The binder covers a mostly helical face of RcdA, the regulator of CtrA degradation from Pseudomonadota. Leucine, methionine and threonine side chains line the middle of this surface, with charged and aromatic residues around them.

Target sequence: MSNHQFPFTVKLVESLYVEAMVLADEARSYFELTPEDQGLTRHDDIRIDMSCESLRVTTRLMHSIAWLLNQKAYFAGELSLHQLHSRSRSLGKCTSSDPFVVARLPQEAQRLVQETQHLLDRLVRLEKSLEAERLGFVEETALRPAVLQMQARLASELA

The starting design is a 65-residue helical minibinder: MKIAEELGLTEDEAFKLGFEIAGGSESAAENLKAAYKKAKKEGLDTKLFESWAKQLVRYVKSKKQ

Predicted starting complex, target first:
Amino acid sequence: MSNHQFPFTVKLVESLYVEAMVLADEARSYFELTPEDQGLTRHDDIRIDMSCESLRVTTRLMHSIAWLLNQKAYFAGELSLHQLHSRSRSLGKCTSSDPFVVARLPQEAQRLVQETQHLLDRLVRLEKSLEAERLGFVEETALRPAVLQMQARLASELA
Amino acid sequence: MKIAEELGLTEDEAFKLGFEIAGGSESAAENLKAAYKKAKKEGLDTKLFESWAKQLVRYVKSKKQ
């Protein structure tokens, strides 16, 4: 399989990688605070829920960053398409957060839960679009206009 | 990972437990291990992974009476 790089897809993956890395820094900083610094009292139920949600948030970020790193490696020629396919099959296996549990948490935790879920949802959609294009085996000459149209649609859907 | 030693678990057992709590799968765990090695070149993912392990310890301790 020849290496095909779609300029919009490369830029999109880079942008999402930067977003994921920013969220990762924010989540790490916030969830490593003491419960007092997070604005929690000694309510055991809320502290347990905070710990559980921090695991969910961090797991979403780790899967997102892993997926994005594999895409970047493919664009850099460090992975073949076959290797990329074998590594990318499990992006969307993180559980959703219970909105009633999240609503009881401090506002920064709510933001991190929501933003990491939104990031993951966008990556799942991008993965499905890329898998369909790559598995469908696009003829370079016959389908070039369709490829460009698909790239434009992906960019608009992820904006 | 020092955090796994605090729980008396191997690293593989800690990965499995943490992903069961977060709703992950065994195939996701394997992909994350590979991504962890690659992400060490980027520097940030080591800290994110350590934060995750610390939260796992806190969660397990909070569930034991």
């Amino acid at each position: 399989m020849s290496n095909h790089q779609f300029p919009f897809t490369v830029k999109l993956v880079e942008s999402l990688y930067v977003e994921a890395m920013v969220l990762a820094d924010e989540a790490r900083s916030y969830f490593e605070l003491t419960p007092e610094d997070q604005g929690l009292t000694r309510h055991d139920d809320i502290r347990i829920d905070m710990s559980c949600e921090s695991l969910r948030v961090t797991t979403r970020l780790m899967h997102s960053i892993a997926w994005l790193l594999n895409q970047k490696a493919y664009f850099a020629g460090e992975l073949s398409l076959h290797q990329l396919h074998s590594r990318s099959r499990s992006l969307g296996k993180c559980t959703s957060s219970d909105p009633f549990v999240v609503a009881r948490l401090p506002q920064e935790a709510q933001r991190l839960v929501q933003e990491t879920q939104h990031l993951l949802d966008r990556l799942v959609r991008l993965e499905k679009s890329l898998e369909a294009e790559r598995l469908g085996f696009v003829e370079e000459t016959a389908l070039r206009p369709a490829v460009l149209q698909m790239q434009a649609r992906l960019a608009s859907e992820l904006a | 990972m020092k955090i796994a030693e605090e729980l008396g678990l191997t690293e593989d057992e800690a990965f499995k437990l943490g992903f069961e709590i977060a709703g992950g799968s065994e195939s996701a765990a394997e992909n994350l291990k590979a991504a962890y090695k690659k992400a060490k070149k980027e520097g940030l993912d080591t800290k994110l992974f350590e934060s995750w392990a610390k939260q796992l310890v806190r969660y397990v301790k909070s569930k034991k009476q």

Every structure here is computed, and each shift in binding is a model's estimate for that variant's interface rather than a measurement. Each round is compared with the baseline, the best design so far.

## Round 1: G23Q and L48W

What happens when a loop glycine and a helix 4 leucine both grow?

Prediction: With G23Q and L48W, the design binds more weakly, and the baseline stays. L48 nestles among the target's A24, T58, L61 and M62, while G23 only grazes a target loop. Tryptophan may be too bulky for that site, but the variant cannot be placed reliably, and either change could be responsible.

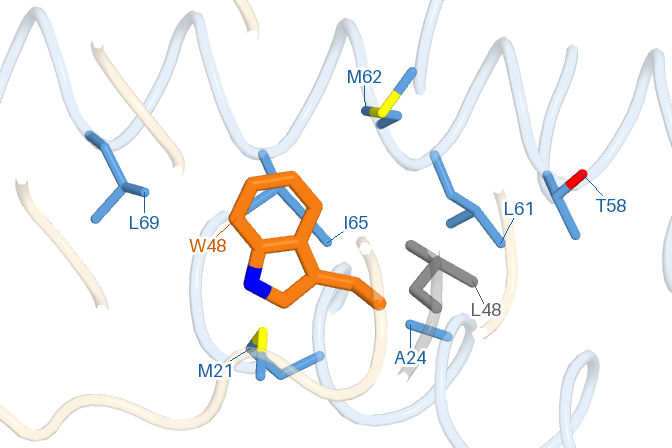
L48W near target A24, T58, L61 and M62, with the old side chain gray, the new one orange and target residues blue. Throughout, dashed lines are the polar contacts of just the one model drawn; the discussion ignores those that don't recur across predictions.

## Round 2: S62L

How does leucine compare with serine near the end of helix 4?

Prediction: S62L binds more tightly and becomes the baseline. Serine hardly reaches target I48, whereas leucine rests against both R47 and I48. The larger, nonpolar side chain probably buries more surface at this edge.

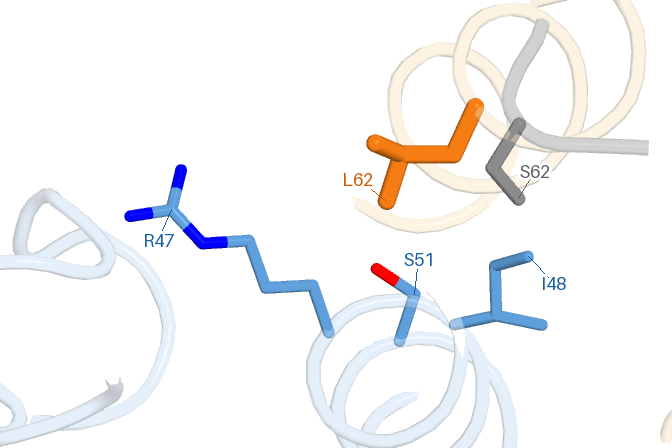
S62L beside target R47, I48 and S51.

## Round 3: G24P and S25Q

What do proline and glutamine do in the loop between helices 2 and 3?

Prediction: G24P with S25Q binds more tightly, and both carry forward. The old residues have no lasting contacts; P24 now brushes target T59, K93 and C94, and Q25 grazes K93. Elsewhere, binder K54 meets target E32, while binder F19 and N31 lose contacts. Proline may stiffen the loop, though its effect is not isolated.

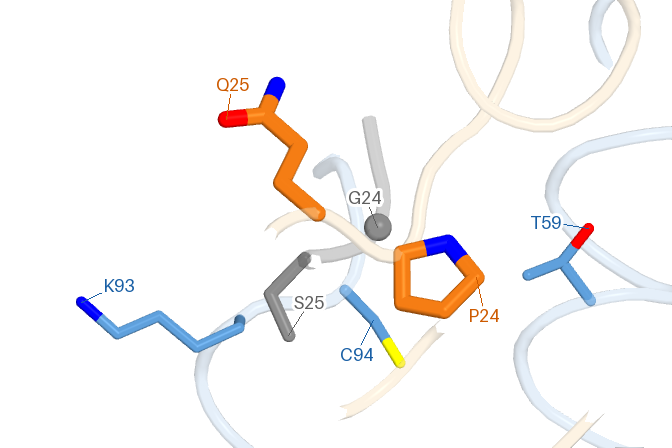
G24P and S25Q with target T59, K93 and C94.

## Round 4: F19L and L56K

What if helix 2 loses a ring while helix 4 gains a charge?

Prediction: The F19L and L56K variant binds far more weakly and is set aside. In the baseline, F19 skims target M62 and L56 lies against target L55. No dependable pose emerges, but lysine is plausibly a poor partner for that leucine.

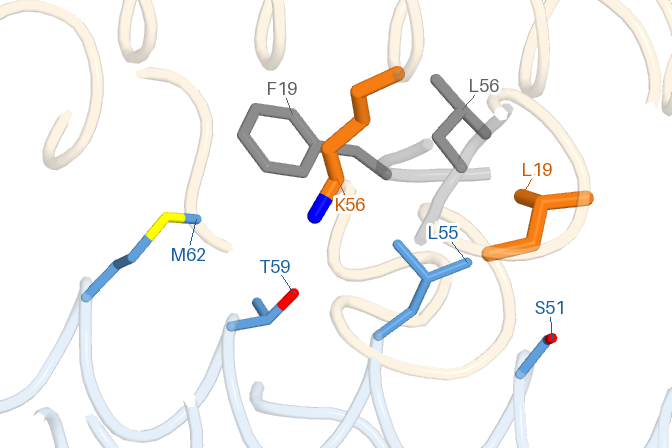
F19L and L56K laid onto the baseline pose, near target L55, T59 and M62.

## Round 5: F49D

Can aspartate stand in for phenylalanine on helix 4?

Prediction: F49D binds far more weakly, so phenylalanine stays. Its ring leans on target M62, a favorable pairing of aromatic and sulfur-containing groups. The variant's placement is uncertain, but burying a charge here would probably be costly.

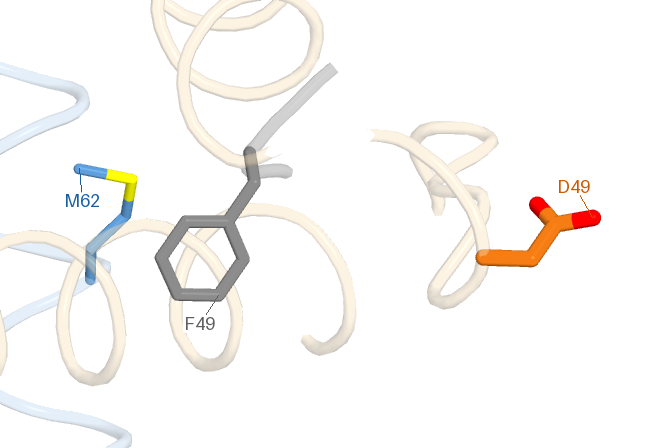
F49D overlaid on the baseline pose beside target M62.

## Round 6: F19I and Q55S

How do smaller residues fare at these positions on helices 2 and 4?

Prediction: Together, F19I and Q55S make the design bind far more weakly, and neither is kept. F19 has only a glancing contact, but Q55 fits against target F31, S54 and L55, hydrogen bonding to S54 and the F31 backbone. Serine may be too short to do the same, although there is no trustworthy pose to check.

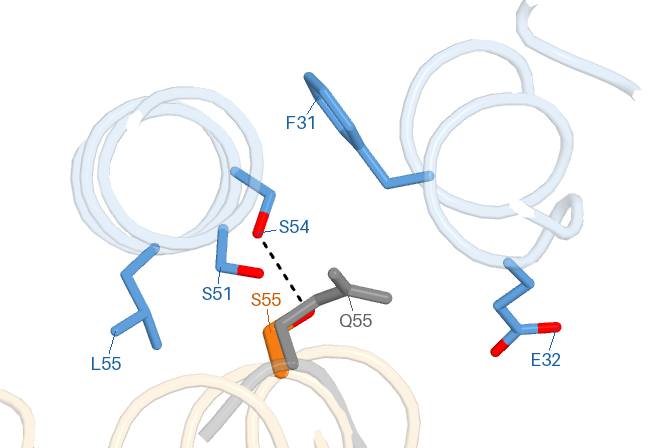
Q55S among target F31, S54 and L55.

## Round 7: A28T

What does a branched side chain do early in helix 3?

Prediction: A28T binds more weakly and is dropped. Alanine just reaches target H63, and threonine makes no consistent contact. So small a difference does not explain the result.

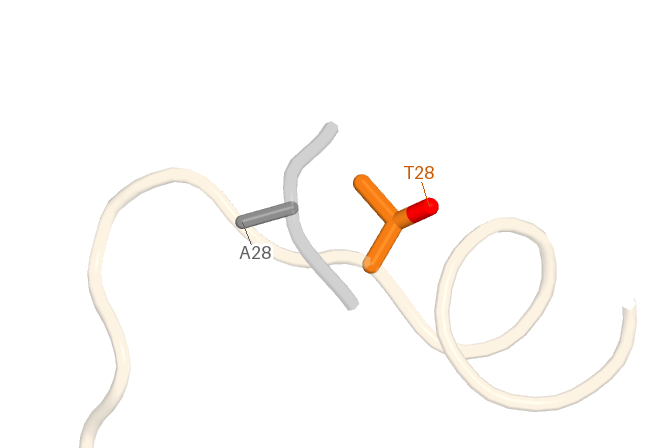
A28T with the old binder laid onto the new pose, and no target residue close enough to draw.

## Round 8: K47E and S51Y

What follows from reversing a charge and adding a ring on helix 4?

Prediction: K47E plus S51Y binds far more weakly, leaving the baseline in place. Both original residues touch target R28, and binder S51 hydrogen bonds to target E32. Glutamate should relieve the repulsion between lysine and arginine, so crowding by tyrosine is a reasonable suspect. Without a reliable pose, that remains a guess.

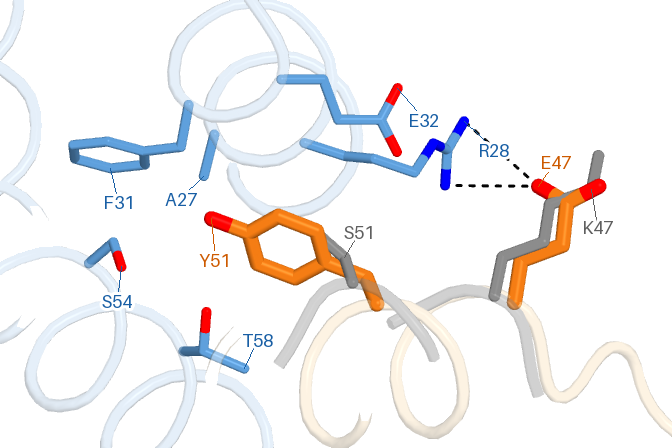
K47E and S51Y near target R28, F31 and E32.

## Round 9: S27E and L32I

How does helix 3 respond to a new acid and a shifted branch?

Prediction: The design with S27E and L32I binds more tightly and takes over as the baseline. S27 only grazes target R89, while E27 rests on target S90. I32 keeps leucine's contacts with target M62 and H63. Binder F19, P24 and A35 also gain contacts, suggesting a snugger fit that cannot be credited to either change alone.

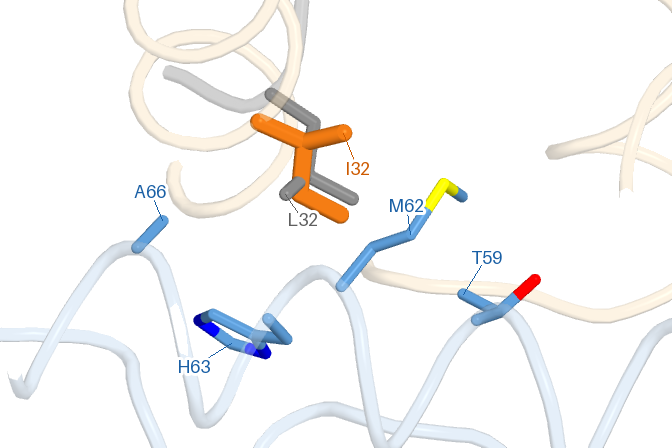
L32I beside target M62, H63 and A66.

## Round 10: I32M and W52V

What about methionine on helix 3 and valine on helix 4?

Prediction: Combining I32M with W52V gives a design that binds far more weakly, and both are discarded. I32 touches target M62 and H63, while W52 spans target L55, T58 and M62 and hydrogen bonds to T59. Valine has neither that reach nor a side-chain donor, a likely cost, although the pose is unresolved and methionine may contribute.

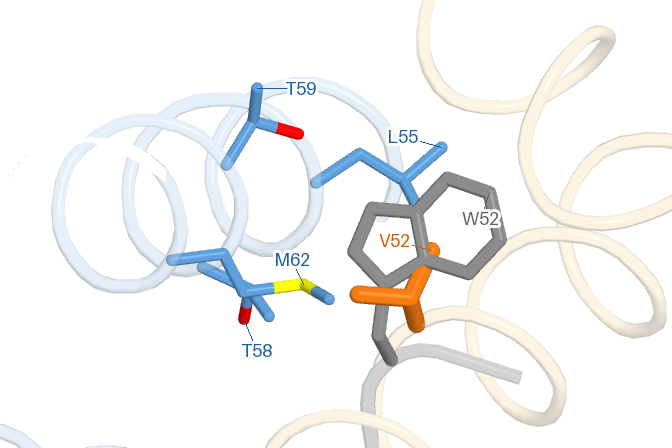
W52V facing target L55, T58, T59 and M62.

## Round 11: S51N

Does it matter which small polar residue sits here on helix 4?

Prediction: S51N binds far more weakly, so serine remains. Asparagine still touches target R28 but loses the hydrogen bond to target E32. Nearby, binder L48 trades target A24 and T58 for I65, hinting that extra bulk shifts the helix.

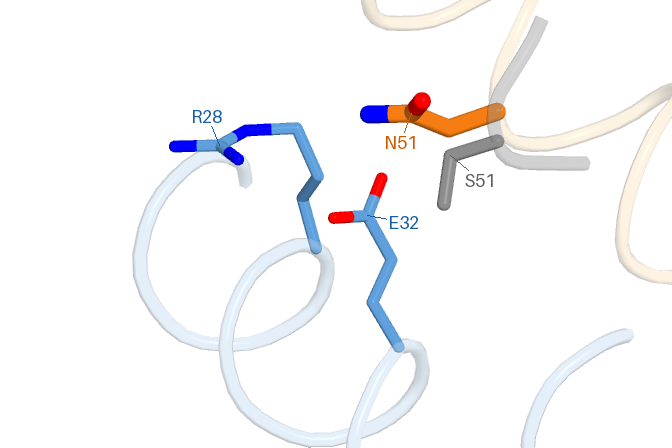
S51N with target R28 and E32.

## Round 12: A22T

How does threonine compare with alanine on helix 2?

Prediction: A22T binds about as tightly as the baseline and is not adopted. Threonine retains contacts with target L55 and R56, adding T59 and a backbone hydrogen bond to T95. Other contacts come and go, so the effects may cancel.

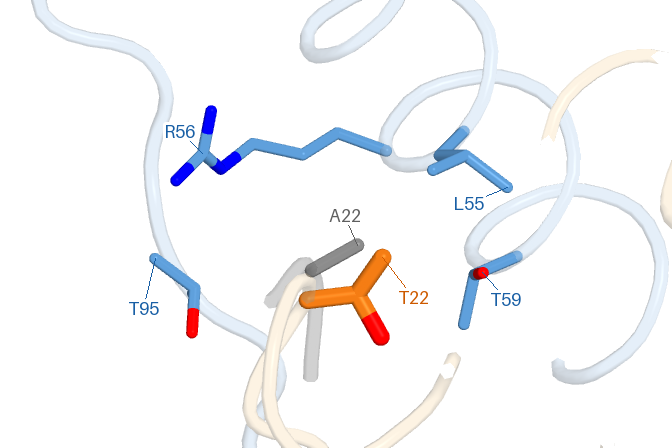
A22T near target L55, R56, T59 and T95.

## Round 13: N31F

What happens when an amide on helix 3 becomes an aromatic ring?

Prediction: N31F binds more tightly and joins the baseline. Asparagine hydrogen bonds to the backbone of target R87, whereas phenylalanine settles against target H63, A66, W67 and R87. Covering this partly aromatic patch appears to be worth more than the lost bond.

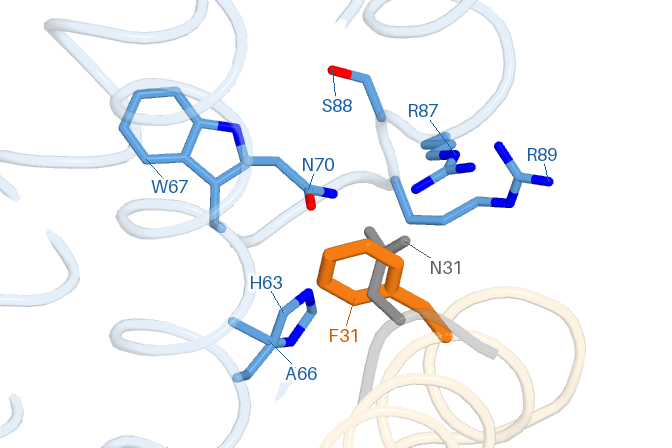
N31F among target H63, A66, W67 and R87.

## Round 14: L56G and R58L

How does helix 4 fare with one leucine removed and another added?

Prediction: L56G with R58L binds far more weakly, and the baseline holds. The changes remove the side chains that touch target L55 and bond to the backbone of target F31 and L33, respectively. Glycine may also loosen the helix, but the model finds no convincing pose.

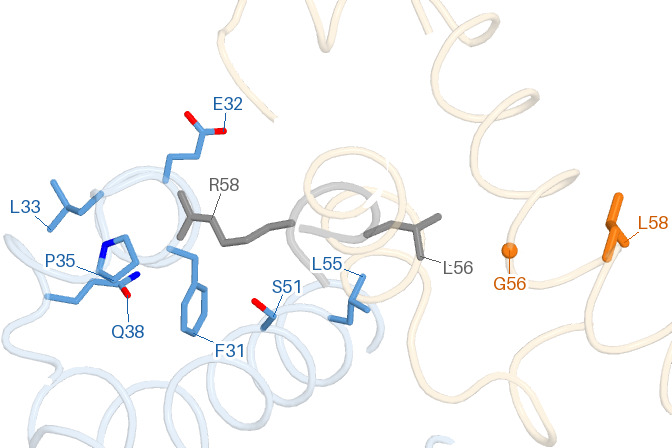
L56G and R58L laid onto the baseline pose, near target F31, L33 and L55.

## Round 15: R58V

What if that arginine alone is replaced?

Prediction: R58V leaves binding about the same, and arginine is retained. Valine gives up the hydrogen bonds to target F31 and L33 and merely brushes target S51. Those bonds seem to add little, which points toward L56G in the previous round without proving it responsible.

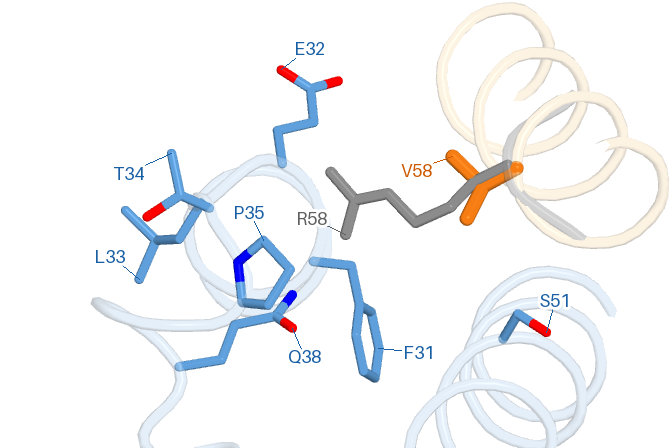
R58V near target F31, L33 and S51.

## Round 16: A28E and R58Y

What does tyrosine at that position do alongside glutamate on helix 3?

Prediction: The A28E and R58Y variant binds far more weakly and is not kept. E28 presses on target H63, S90 and K93, which alanine only skims, and Y58 exchanges arginine's hydrogen bonds for contact with target S51. These contacts offer no clear cause, though A28T also suggests that position 28 prefers a small residue.

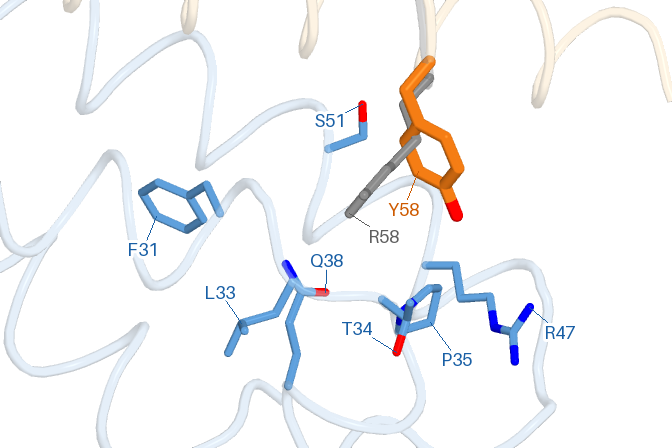
R58Y beside target F31, L33 and S51.

## Round 17: Q55R

Can arginine take glutamine's place in the middle of helix 4?

Prediction: Q55R binds far more weakly, so glutamine stays. Arginine still lies against target F31, S54 and L55, but the hydrogen bonds to F31 and S54 vanish. Binder S51 and K54 also lose their hold on target E32. As Q55S hints, this site seems to need glutamine's particular length and amide.

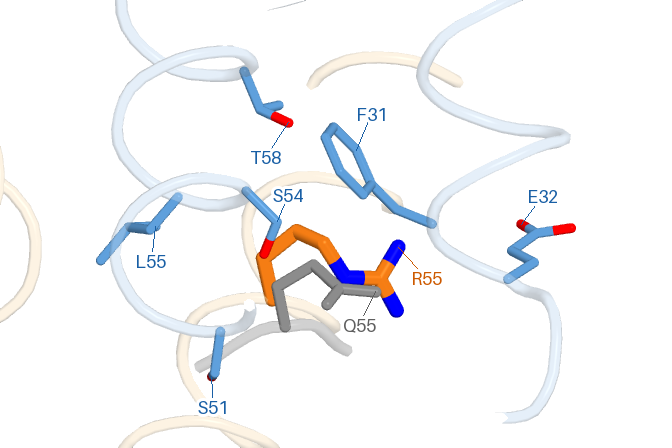
Q55R among target F31, E32, S54 and L55.

## Round 18: L48S

How does a small polar residue fare earlier in helix 4?

Prediction: With L48S, the design binds far more weakly, and leucine is kept. L48 fills the space between target A24, R28, T58, L61 and M62. The variant has no well-defined pose, but serine would probably leave this largely nonpolar site underfilled.

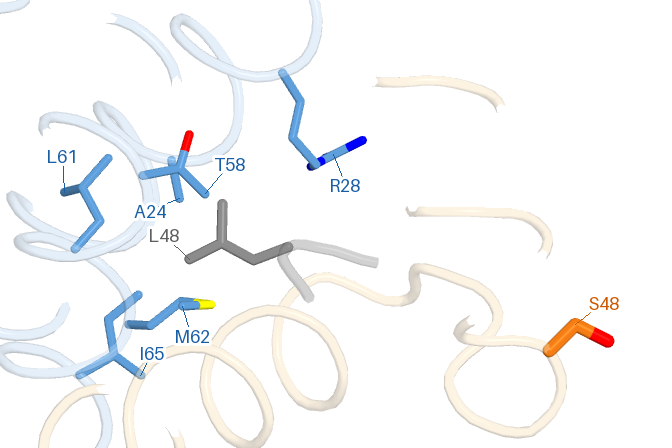
L48S overlaid on the baseline pose, with target A24, R28, T58, L61 and M62.

## Round 19: F31L and F49L

Can leucine substitute for phenylalanine on helices 3 and 4?

Prediction: F31L with F49L binds far more weakly, and neither is adopted. Binder L31 keeps target A66 and W67 but loses H63 and R87, while L49 still meets target M62. Binder A22 also loses its backbone bond to target T95. Reduced coverage at position 31 may matter, though the changes are not tested separately.

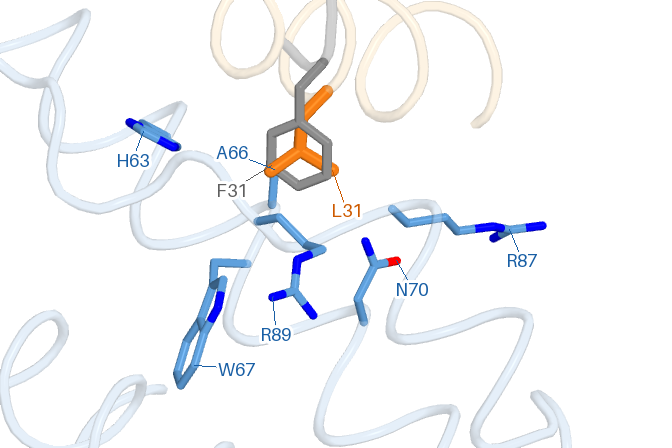
F31L near target H63, A66, W67 and R87.

## What this surface favors

The best design comes from round 13 and carries G24P, S25Q, S27E, N31F, L32I and S62L. It is predicted to bind far more tightly than the start, with a confidently modelled interface.

Final sequence: MKIAEELGLTEDEAFKLGFEIAGPQEEAAEFIKAAYKKAKKEGLDTKLFESWAKQLVRYVKLKKQ

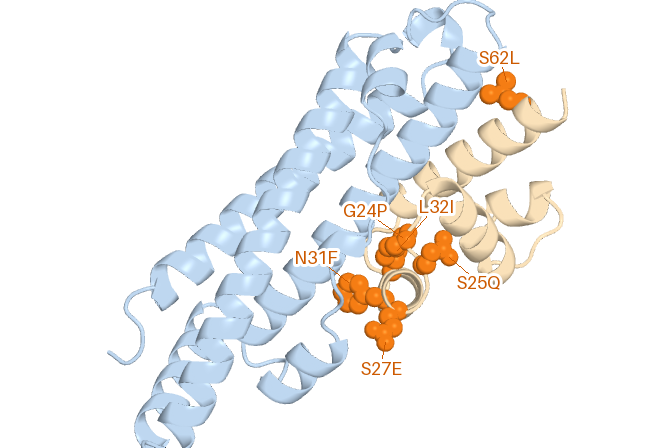
The final complex, with the target pale blue, the binder pale orange and side chains that differ from the start as orange spheres.

The predictions favor a nonpolar strip on binder helix 4, where L48, F49, W52 and L56 cover the region around target L55, T58 and M62. The evidence is most direct for L48 and F49, which are each changed alone. Beside the strip, they favor closely fitted hydrogen bonds: serine at binder position 51 for target E32, and glutamine at 55 for target S54 and the F31 backbone.

At the edges, larger hydrophobic residues improve predicted binding, with phenylalanine at binder position 31 against target H63, A66 and W67, and leucine at 62 against target R47 and I48. Binder position 22 tolerates threonine and 58 tolerates valine, while 28 seems best left as alanine. The predictions argue against putting charged or very small residues in the strip, enlarging binder S51, or replacing Q55 with a residue that cannot keep its hydrogen bonds.